A tryptophan in a loop near the N-terminus marks the site studied here on a glycosyltransferase from Clostridium botulinum. The site also includes a helix bearing two methionines and a leucine, along with several charged side chains.

Target sequence: MIYWKLRKKGFNIAYVGYINFKKGPMLLLHAFKKIFDTDNRYKLHIAGTFDEDRYRLYFNQMIKELGLEKNIIFYGWQKDINKWLEDKNYLVCTSVLESQGLGIMEAMSKGIRPLIHNFVGAKEVYPEKYVWSSLDDIINIYK

Starting minibinder, 77 residues: MKFPELTDEEAKKYVEDYVKKHGSYDAFVDFLIKNMDKMSNHTLGLLTRFMLEGARAGKINRSILDKFRRKLAEKAD

A model of the two together, with the target as the first chain:
Amino acid sequence: MIYWKLRKKGFNIAYVGYINFKKGPMLLLHAFKKIFDTDNRYKLHIAGTFDEDRYRLYFNQMIKELGLEKNIIFYGWQKDINKWLEDKNYLVCTSVLESQGLGIMEAMSKGIRPLIHNFVGAKEVYPEKYVWSSLDDIINIYK
Amino acid sequence: MKFPELTDEEAKKYVEDYVKKHGSYDAFVDFLIKNMDKMSNHTLGLLTRFMLEGARAGKINRSILDKFRRKLAEKAD
Repeated sequence: MIYWKLRKKGFNIAYVGYINFKKGPMLLLHAFKKIFDTDNRYKLHIAGTFDEDRYRLYFNQMIKELGLEKNIIFYGWQKDINKWLEDKNYLVCTSVLESQGLGIMEAMSKGIRPLIHNFVGAKEVYPEKYVWSSLDDIINIYK
Repeated sequence: MKFPELTDEEAKKYVEDYVKKHGSYDAFVDFLIKNMDKMSNHTLGLLTRFMLEGARAGKINRSILDKFRRKLAEKAD
């Protein structure tokens, strides 16, 4: 089957969306740091942009401080996100408020394993095995 | 038995035609729940995207959408 990838295991973690306060950008970095510390082959692929320069500056400073600059790749806005996701193994969601949008369901339909922060109501709509509350929890769901 | 592979345009039309014929996006969600195991990840992803884009403004019953999310999780395993 030409569109179905059999490799669901791998080291490529996707993030899709704006990088702003509402999406938990520091939570994203620390979650990835936790994963990266288990195996330095993991990469975080970011399809999205910052909506404020202050967040961009702070986010980039923290990437450097955490030693992650070689394993975090910025792609900017992706016109065809469905295609962009095809070679990813995981999708991380770090929103702390509001329901998760369409991206998680699209990723799951492609066989991508979601790593979902326990936003308000997350366990009511997604299986608990994909939901993490603490950074220690996340390393139990991505493998 | 496999569901046919669809292009972007075919998937969009499939959703639109199905909803027009059956009267609701809830009916299409139920269709997906019953047939997703017969679909490629690509085709299911496209149908899911176009269904959700078309159903904006809360046209899908929460209960059936929650059931759909749970079925998707089984496929992601």

Every structure and binding outcome described here is computed, and none has been measured. Initially, binder helix 3 meets target W4 and the helix spanning L102 to K110, while binder helix 4 lies against target M105, M108 and V125 to P127. Mutations are always in the binder, and the residues they touch belong to the target. Each mutant is built on the working design, the best sequence so far.

The first mutant combines H42→L and G45→K in helix 3, where H42 grazes target N82, E86 and K110, and G45 grazes N82, E106 and S109. The modelled interaction gets weaker, and the starting design is kept. No reliable pose emerges, though a lysine may be hard to fit where glycine lay beside the target.

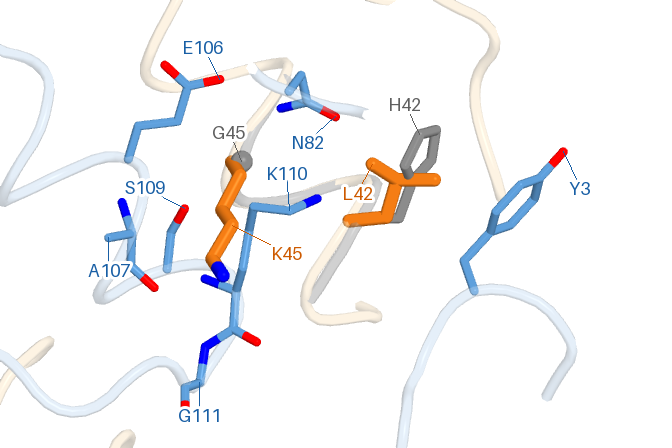
G45→K and H42→L are laid onto the earlier pose, with old side chains gray, new ones orange and target residues, including N82, E106 and K110, blue. These views use one predicted model apiece and draw its polar contacts as dashes; the text goes by what most predictions agree on, which may be fewer bonds.

M39→F changes a loop residue with no lasting contact, and the accompanying A76→L changes a helix 4 residue resting on target M108. The modelled interaction becomes much stronger, making this the working design. L76 reaches target L6, R7 and G111 as well as M108, and binder T48 gains a hydrogen bond to S109. Since F39 still has no steady partner, leucine filling space left by alanine is the likelier explanation, although neither mutation is tested alone.

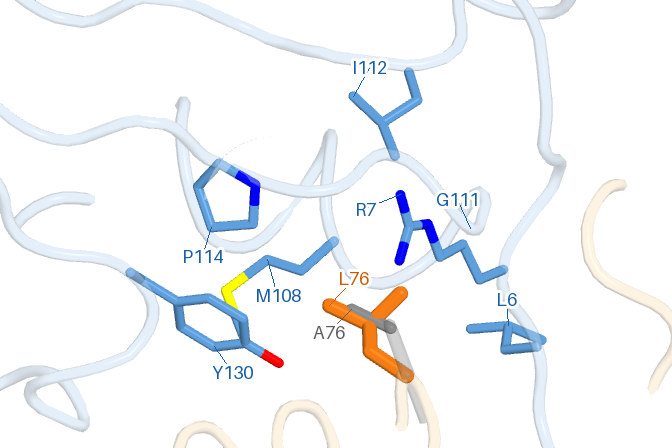
A76→L is shown with target L6, R7, M108 and G111.

N41→W and D77→Y replace two polar residues. N41 hydrogen-bonds to the backbone of target L6 and K110, while D77 forms salt bridges with R113 and K129 and hydrogen bonds with K5 and Y130. The result is a far weaker modelled interaction, and the pair is dropped. The binder cannot be placed with confidence, perhaps because bulky rings cannot reproduce those polar contacts.

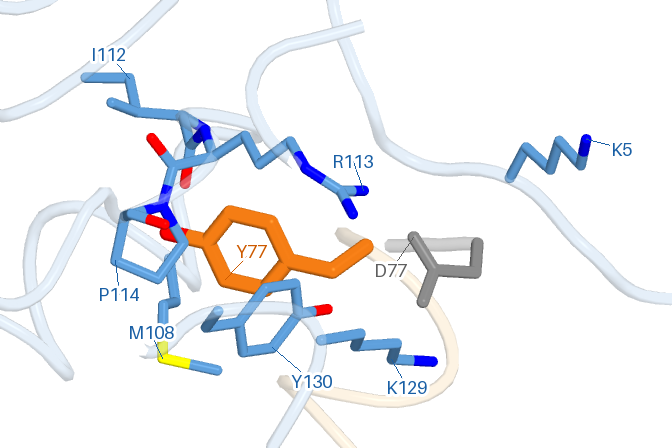
D77→Y is laid onto the earlier pose beside target R113, K129 and Y130.

In helix 4, L72→Y and L76→E alter the leucine lying on target M105, M108 and S109 and the one reaching L6, R7, M108 and G111. The modelled interaction weakens sharply, so both leucines stay. The pose is uncertain, but crowding at 72 and a charge in largely nonpolar surroundings at 76 are both plausible costs.

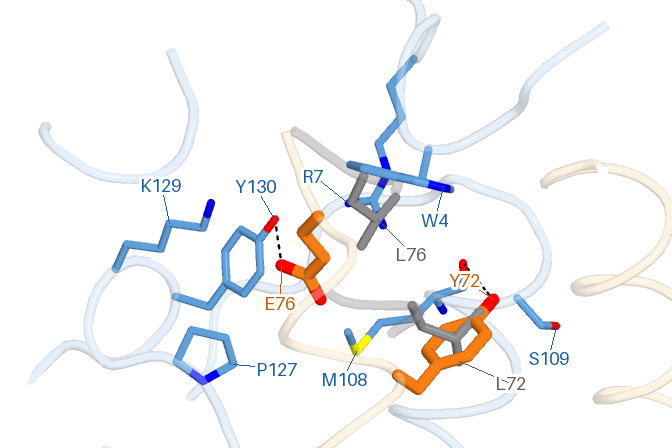
L72→Y and L76→E appear with target W4, M108, S109 and Y130.

D30→E, at a helix 2 position without a steady partner, is paired with L44→N, where leucine touches target S109. This mutant has a weaker modelled interaction and is set aside. The pose shifts: N44 meets target W4, binder H42 and L46 meet Y3, and binder N41 stops resting against K110. Losing a nonpolar side chain may change how helix 3 sits.

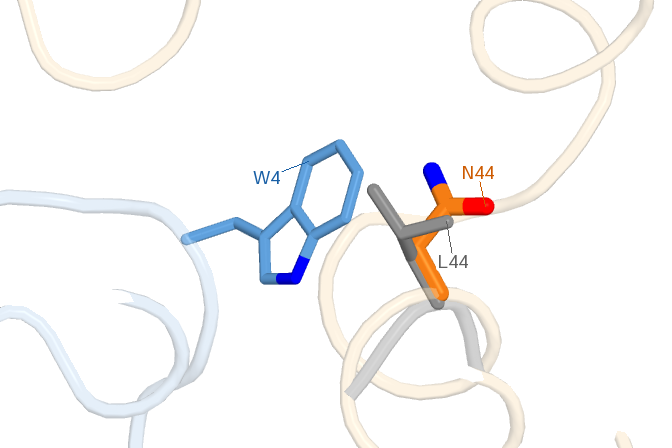
L44→N is shown near target W4, with the old binder laid onto the new pose.

R69→A, A73→F and L76→Y come together in helix 4. R69 contacts target M105, V125 and Y126; A73 contacts P127 and Y130; and L76 contacts L6, R7, M108 and G111. The modelled interaction is essentially unchanged, and the working design stands. F73 spreads over M108 and V125 to P127, and Y76 hydrogen-bonds to the backbone of M108 and I112, while A69 hardly reaches the target. Gains from the rings may offset the loss of arginine.

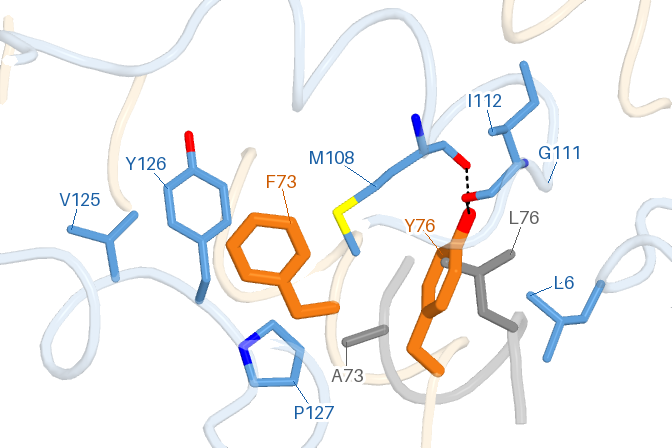
A73→F and L76→Y are shown among target M108, I112, Y126 and P127.

Another mutant carries G45→T, R69→Y and D77→G. G45 skims target N82, S109 and K110, R69 lies across M105, V125 and Y126, and D77 pairs with R113 and K129. The modelled interaction is much weaker, and none of these mutations is kept. Without a dependable pose, crowding by the larger residues cannot be distinguished from loss of the aspartate's charge.

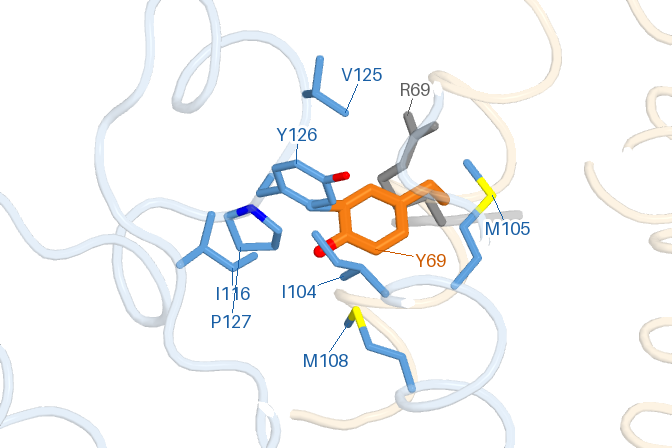
R69→Y is shown with target M105, M108, V125 and Y126.

N41→E and R69→G replace the asparagine bonded to the backbone of target L6 and K110 and the arginine covering M105, V125 and Y126. Together they greatly weaken the modelled interaction and are discarded. E41 loses those hydrogen bonds and sits near the negative E86, while G69 only brushes M105 and M108. Charge repulsion, lost packing and glycine's tendency to loosen helices could all contribute.

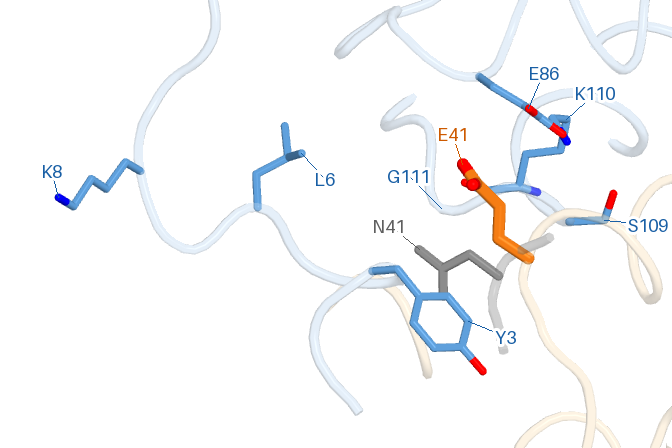
N41→E appears beside target L6, E86 and K110.

R56→E and R69→K change two arginines, the first touching target L102 and the second M105, V125 and Y126. The modelled interaction weakens, and both arginines remain. K69 keeps the same partners and adds a salt bridge to E98, but E56 has no stable contact. Uncovering L102, along with other packing lost from helix 3, may outweigh the new bridge.

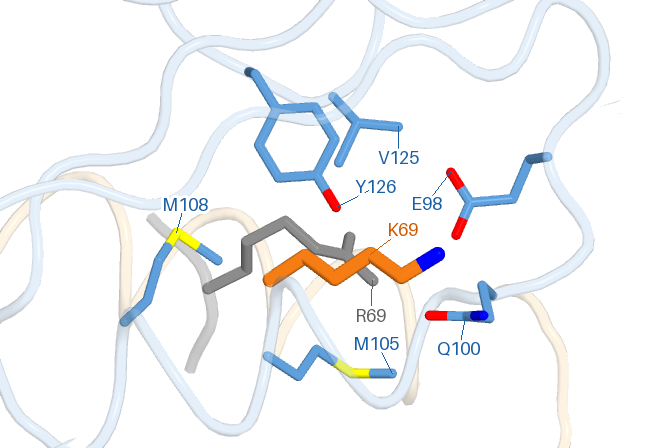
R69→K is shown with target E98, M105, V125 and Y126.

D37→K, R49→V and A55→E span helices 2 and 3. D37 touches target W4, R49 forms a salt bridge with D80 and lies against N82 and E106, and A55 touches L102. A much weaker modelled interaction leaves the working design as it is. K37 still meets W4, but V49 retains only E106 and E55 loses L102, suggesting that the cost lies in helix 3.

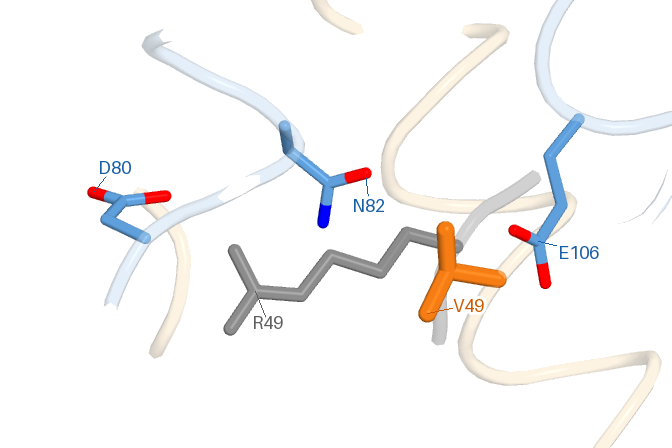
R49→V is shown with target D80, N82 and E106.

R49→N and D77→E alter the arginine paired with target D80 and the aspartate paired with R113 and K129. The modelled interaction gets far weaker, and neither is adopted. N49 scarcely reaches E106, and E77 rests on K129 without the former salt bridges or hydrogen bonds. Lost charge pairing is a likely cause, even though glutamate preserves the charge at 77.

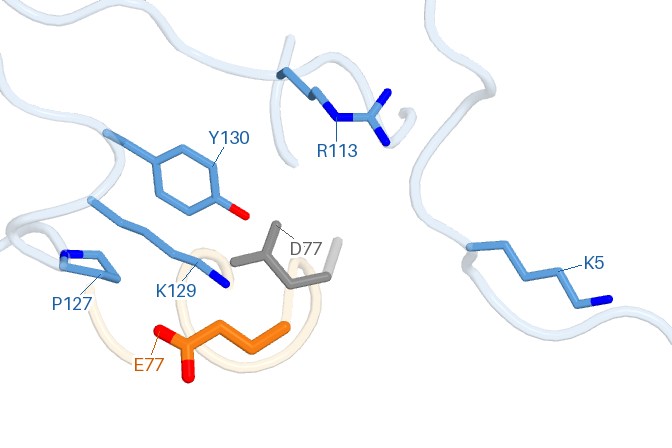
D77→E appears with target K5, R113, K129 and Y130.

K2→L, H42→E and A73→V affect separate regions. K2, in a loop, has no regular partner, H42 hydrogen-bonds to target E86, and A73 contacts P127 and Y130. The modelled interaction gets stronger, and all three mutations enter the working design. L2 now touches target Y3, V73 fits against M108, Y126 and P127, and binder L76 exchanges R7 and G111 for P114 and Y130. Added nonpolar contact probably outweighs placing E42 near the like-charged E86, but the individual contributions are unresolved.

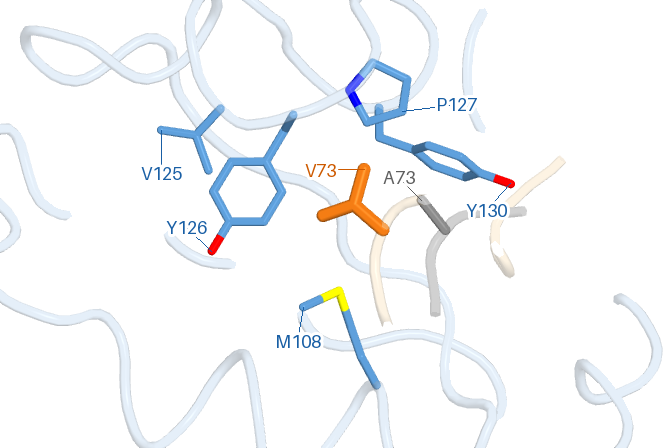
A73→V is shown among target M108, Y126, P127 and Y130.

K38→W changes a helix 2 residue lacking steady contact, while R69→T shortens the side chain lying on target M105 and V125. The modelled interaction becomes much weaker, so the pair is left behind. No trustworthy pose is available. Threonine's short reach and poor fit to helices may matter, though the tryptophan could also contribute.

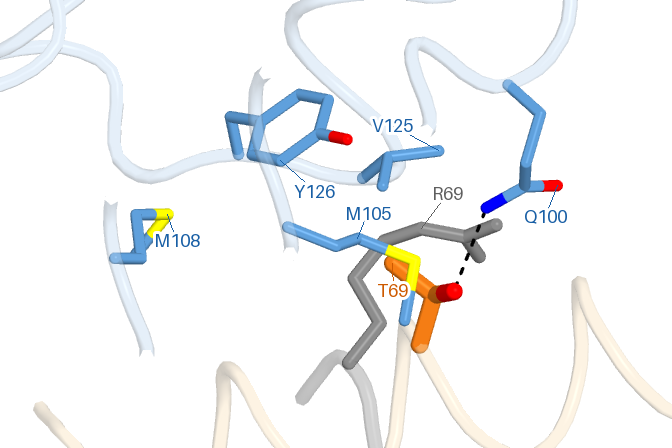
R69→T is shown with target M105, V125 and Y126.

L52→I and L76→W replace leucines that contact target L102 and E106, and M108, P114 and Y130, respectively. The modelled interaction weakens greatly, and the leucines are retained. I52 keeps its partners and W76 reaches additional ones, including W4, L6 and I112, so the contacts do not readily explain the result. Binder L44 loses W4 and binder V73 loses M108, which may mean that the large ring disturbs neighboring packing.

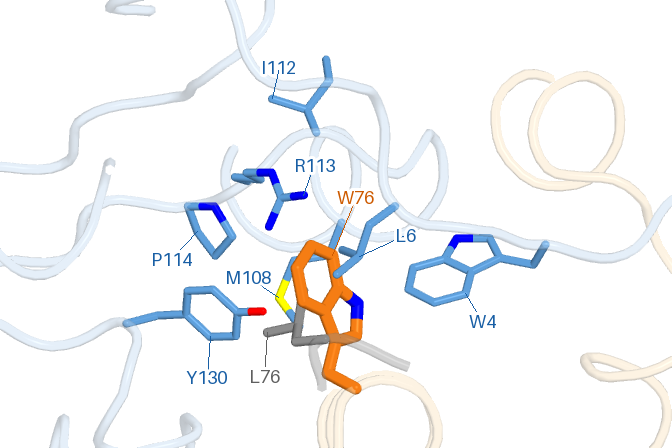
L76→W appears among target W4, L6, M108, P114 and Y130.

F39→Y is combined with L52→V. F39 shares a backbone hydrogen bond with target W4, and L52 lies against L102 and E106. Here the modelled interaction is weaker, and the working design stays. Y39 preserves the backbone bond, whereas V52 no longer reaches E106. Both mutants with a β-branched residue at 52 lose ground, hinting that leucine's shape suits this helix, although each carries a second mutation.

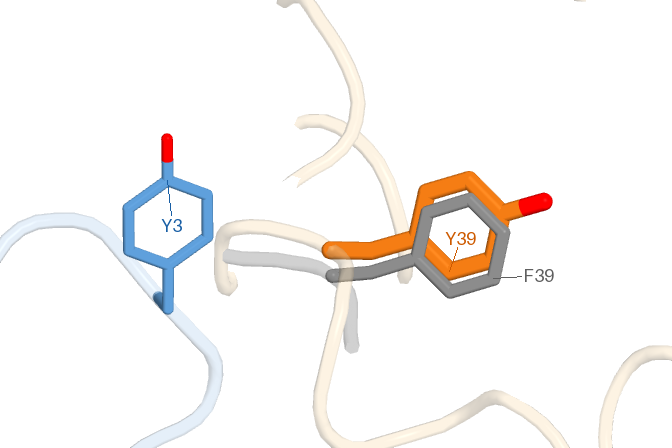
F39→Y is shown beside target Y3.

L72→V and V73→M change neighbors in helix 4, where L72 covers target M105, M108 and S109, and V73 covers M108, Y126 and P127. The modelled interaction is far weaker, and neither mutation is carried forward. M73 adds Y130, but V72 keeps only M108, and binder R49 loses its salt bridge to D80. Extra reach at 73 apparently cannot make up for reduced coverage of the target helix.

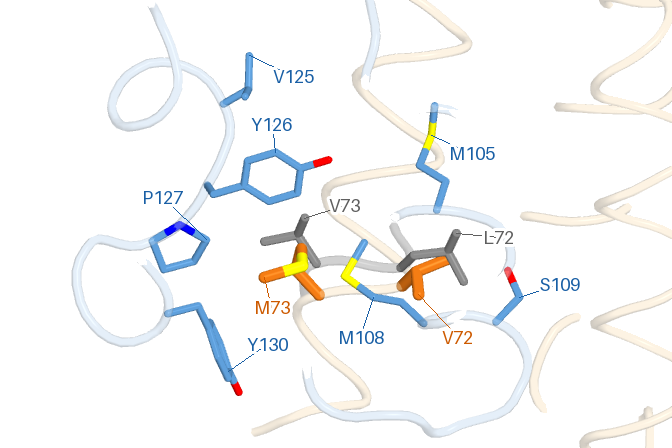
L72→V and V73→M are shown with target M105, M108, S109 and Y130.

The best design overall carries K2→L, M39→F, H42→E, A73→V and A76→L. Its modelled interaction is much stronger than that of the starting design, and its interface is predicted with confidence.

Final sequence: MLFPELTDEEAKKYVEDYVKKHGSYDAFVDFLIKNMDKFSNETLGLLTRFMLEGARAGKINRSILDKFRRKLVEKLD

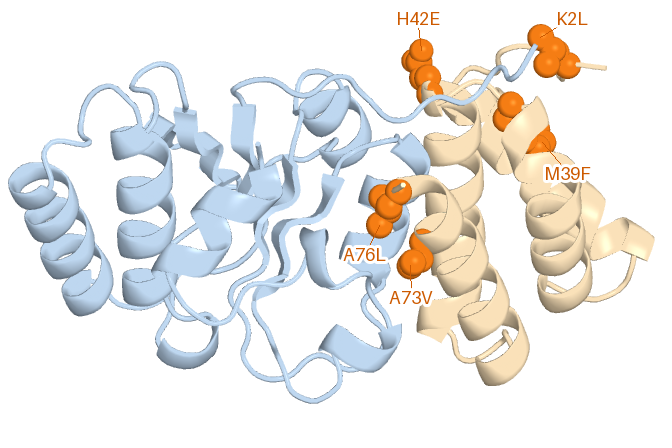
The whole final complex is shown with the target pale blue, the binder pale orange and side chains that differ from the start as orange spheres.

The predictions favor a binder that covers target M105, M108 and the region around P127 with medium-sized nonpolar side chains: leucine at binder positions 72 and 76 and valine at 73. On helix 3 they favor L44 against target W4 and S109, and L52 against L102 and E106, with binder A55 and R56 also touching L102. Polar support comes from binder N41, which hydrogen-bonds to the target backbone, and binder R49, which pairs with target D80. The long R69 side chain covers target M105 and V125, and its removal is tolerated only in the mutant with aromatic residues at 73 and 76. Binder D77 also seems worth keeping, since every mutant replacing it fares much worse, although it is not among the final design's main contacts.

The predictions disfavor mutants that shorten binder residues 49 or 72, put β-branched residues at 52, enlarge G45, make 44 polar, or place glutamate or tryptophan at 41 or 76. Because the mutations all come in combinations, these preferences are inferences. They point to well-fitted nonpolar packing with the surrounding polar contacts preserved, as touching more of the target does not by itself strengthen the modelled interaction.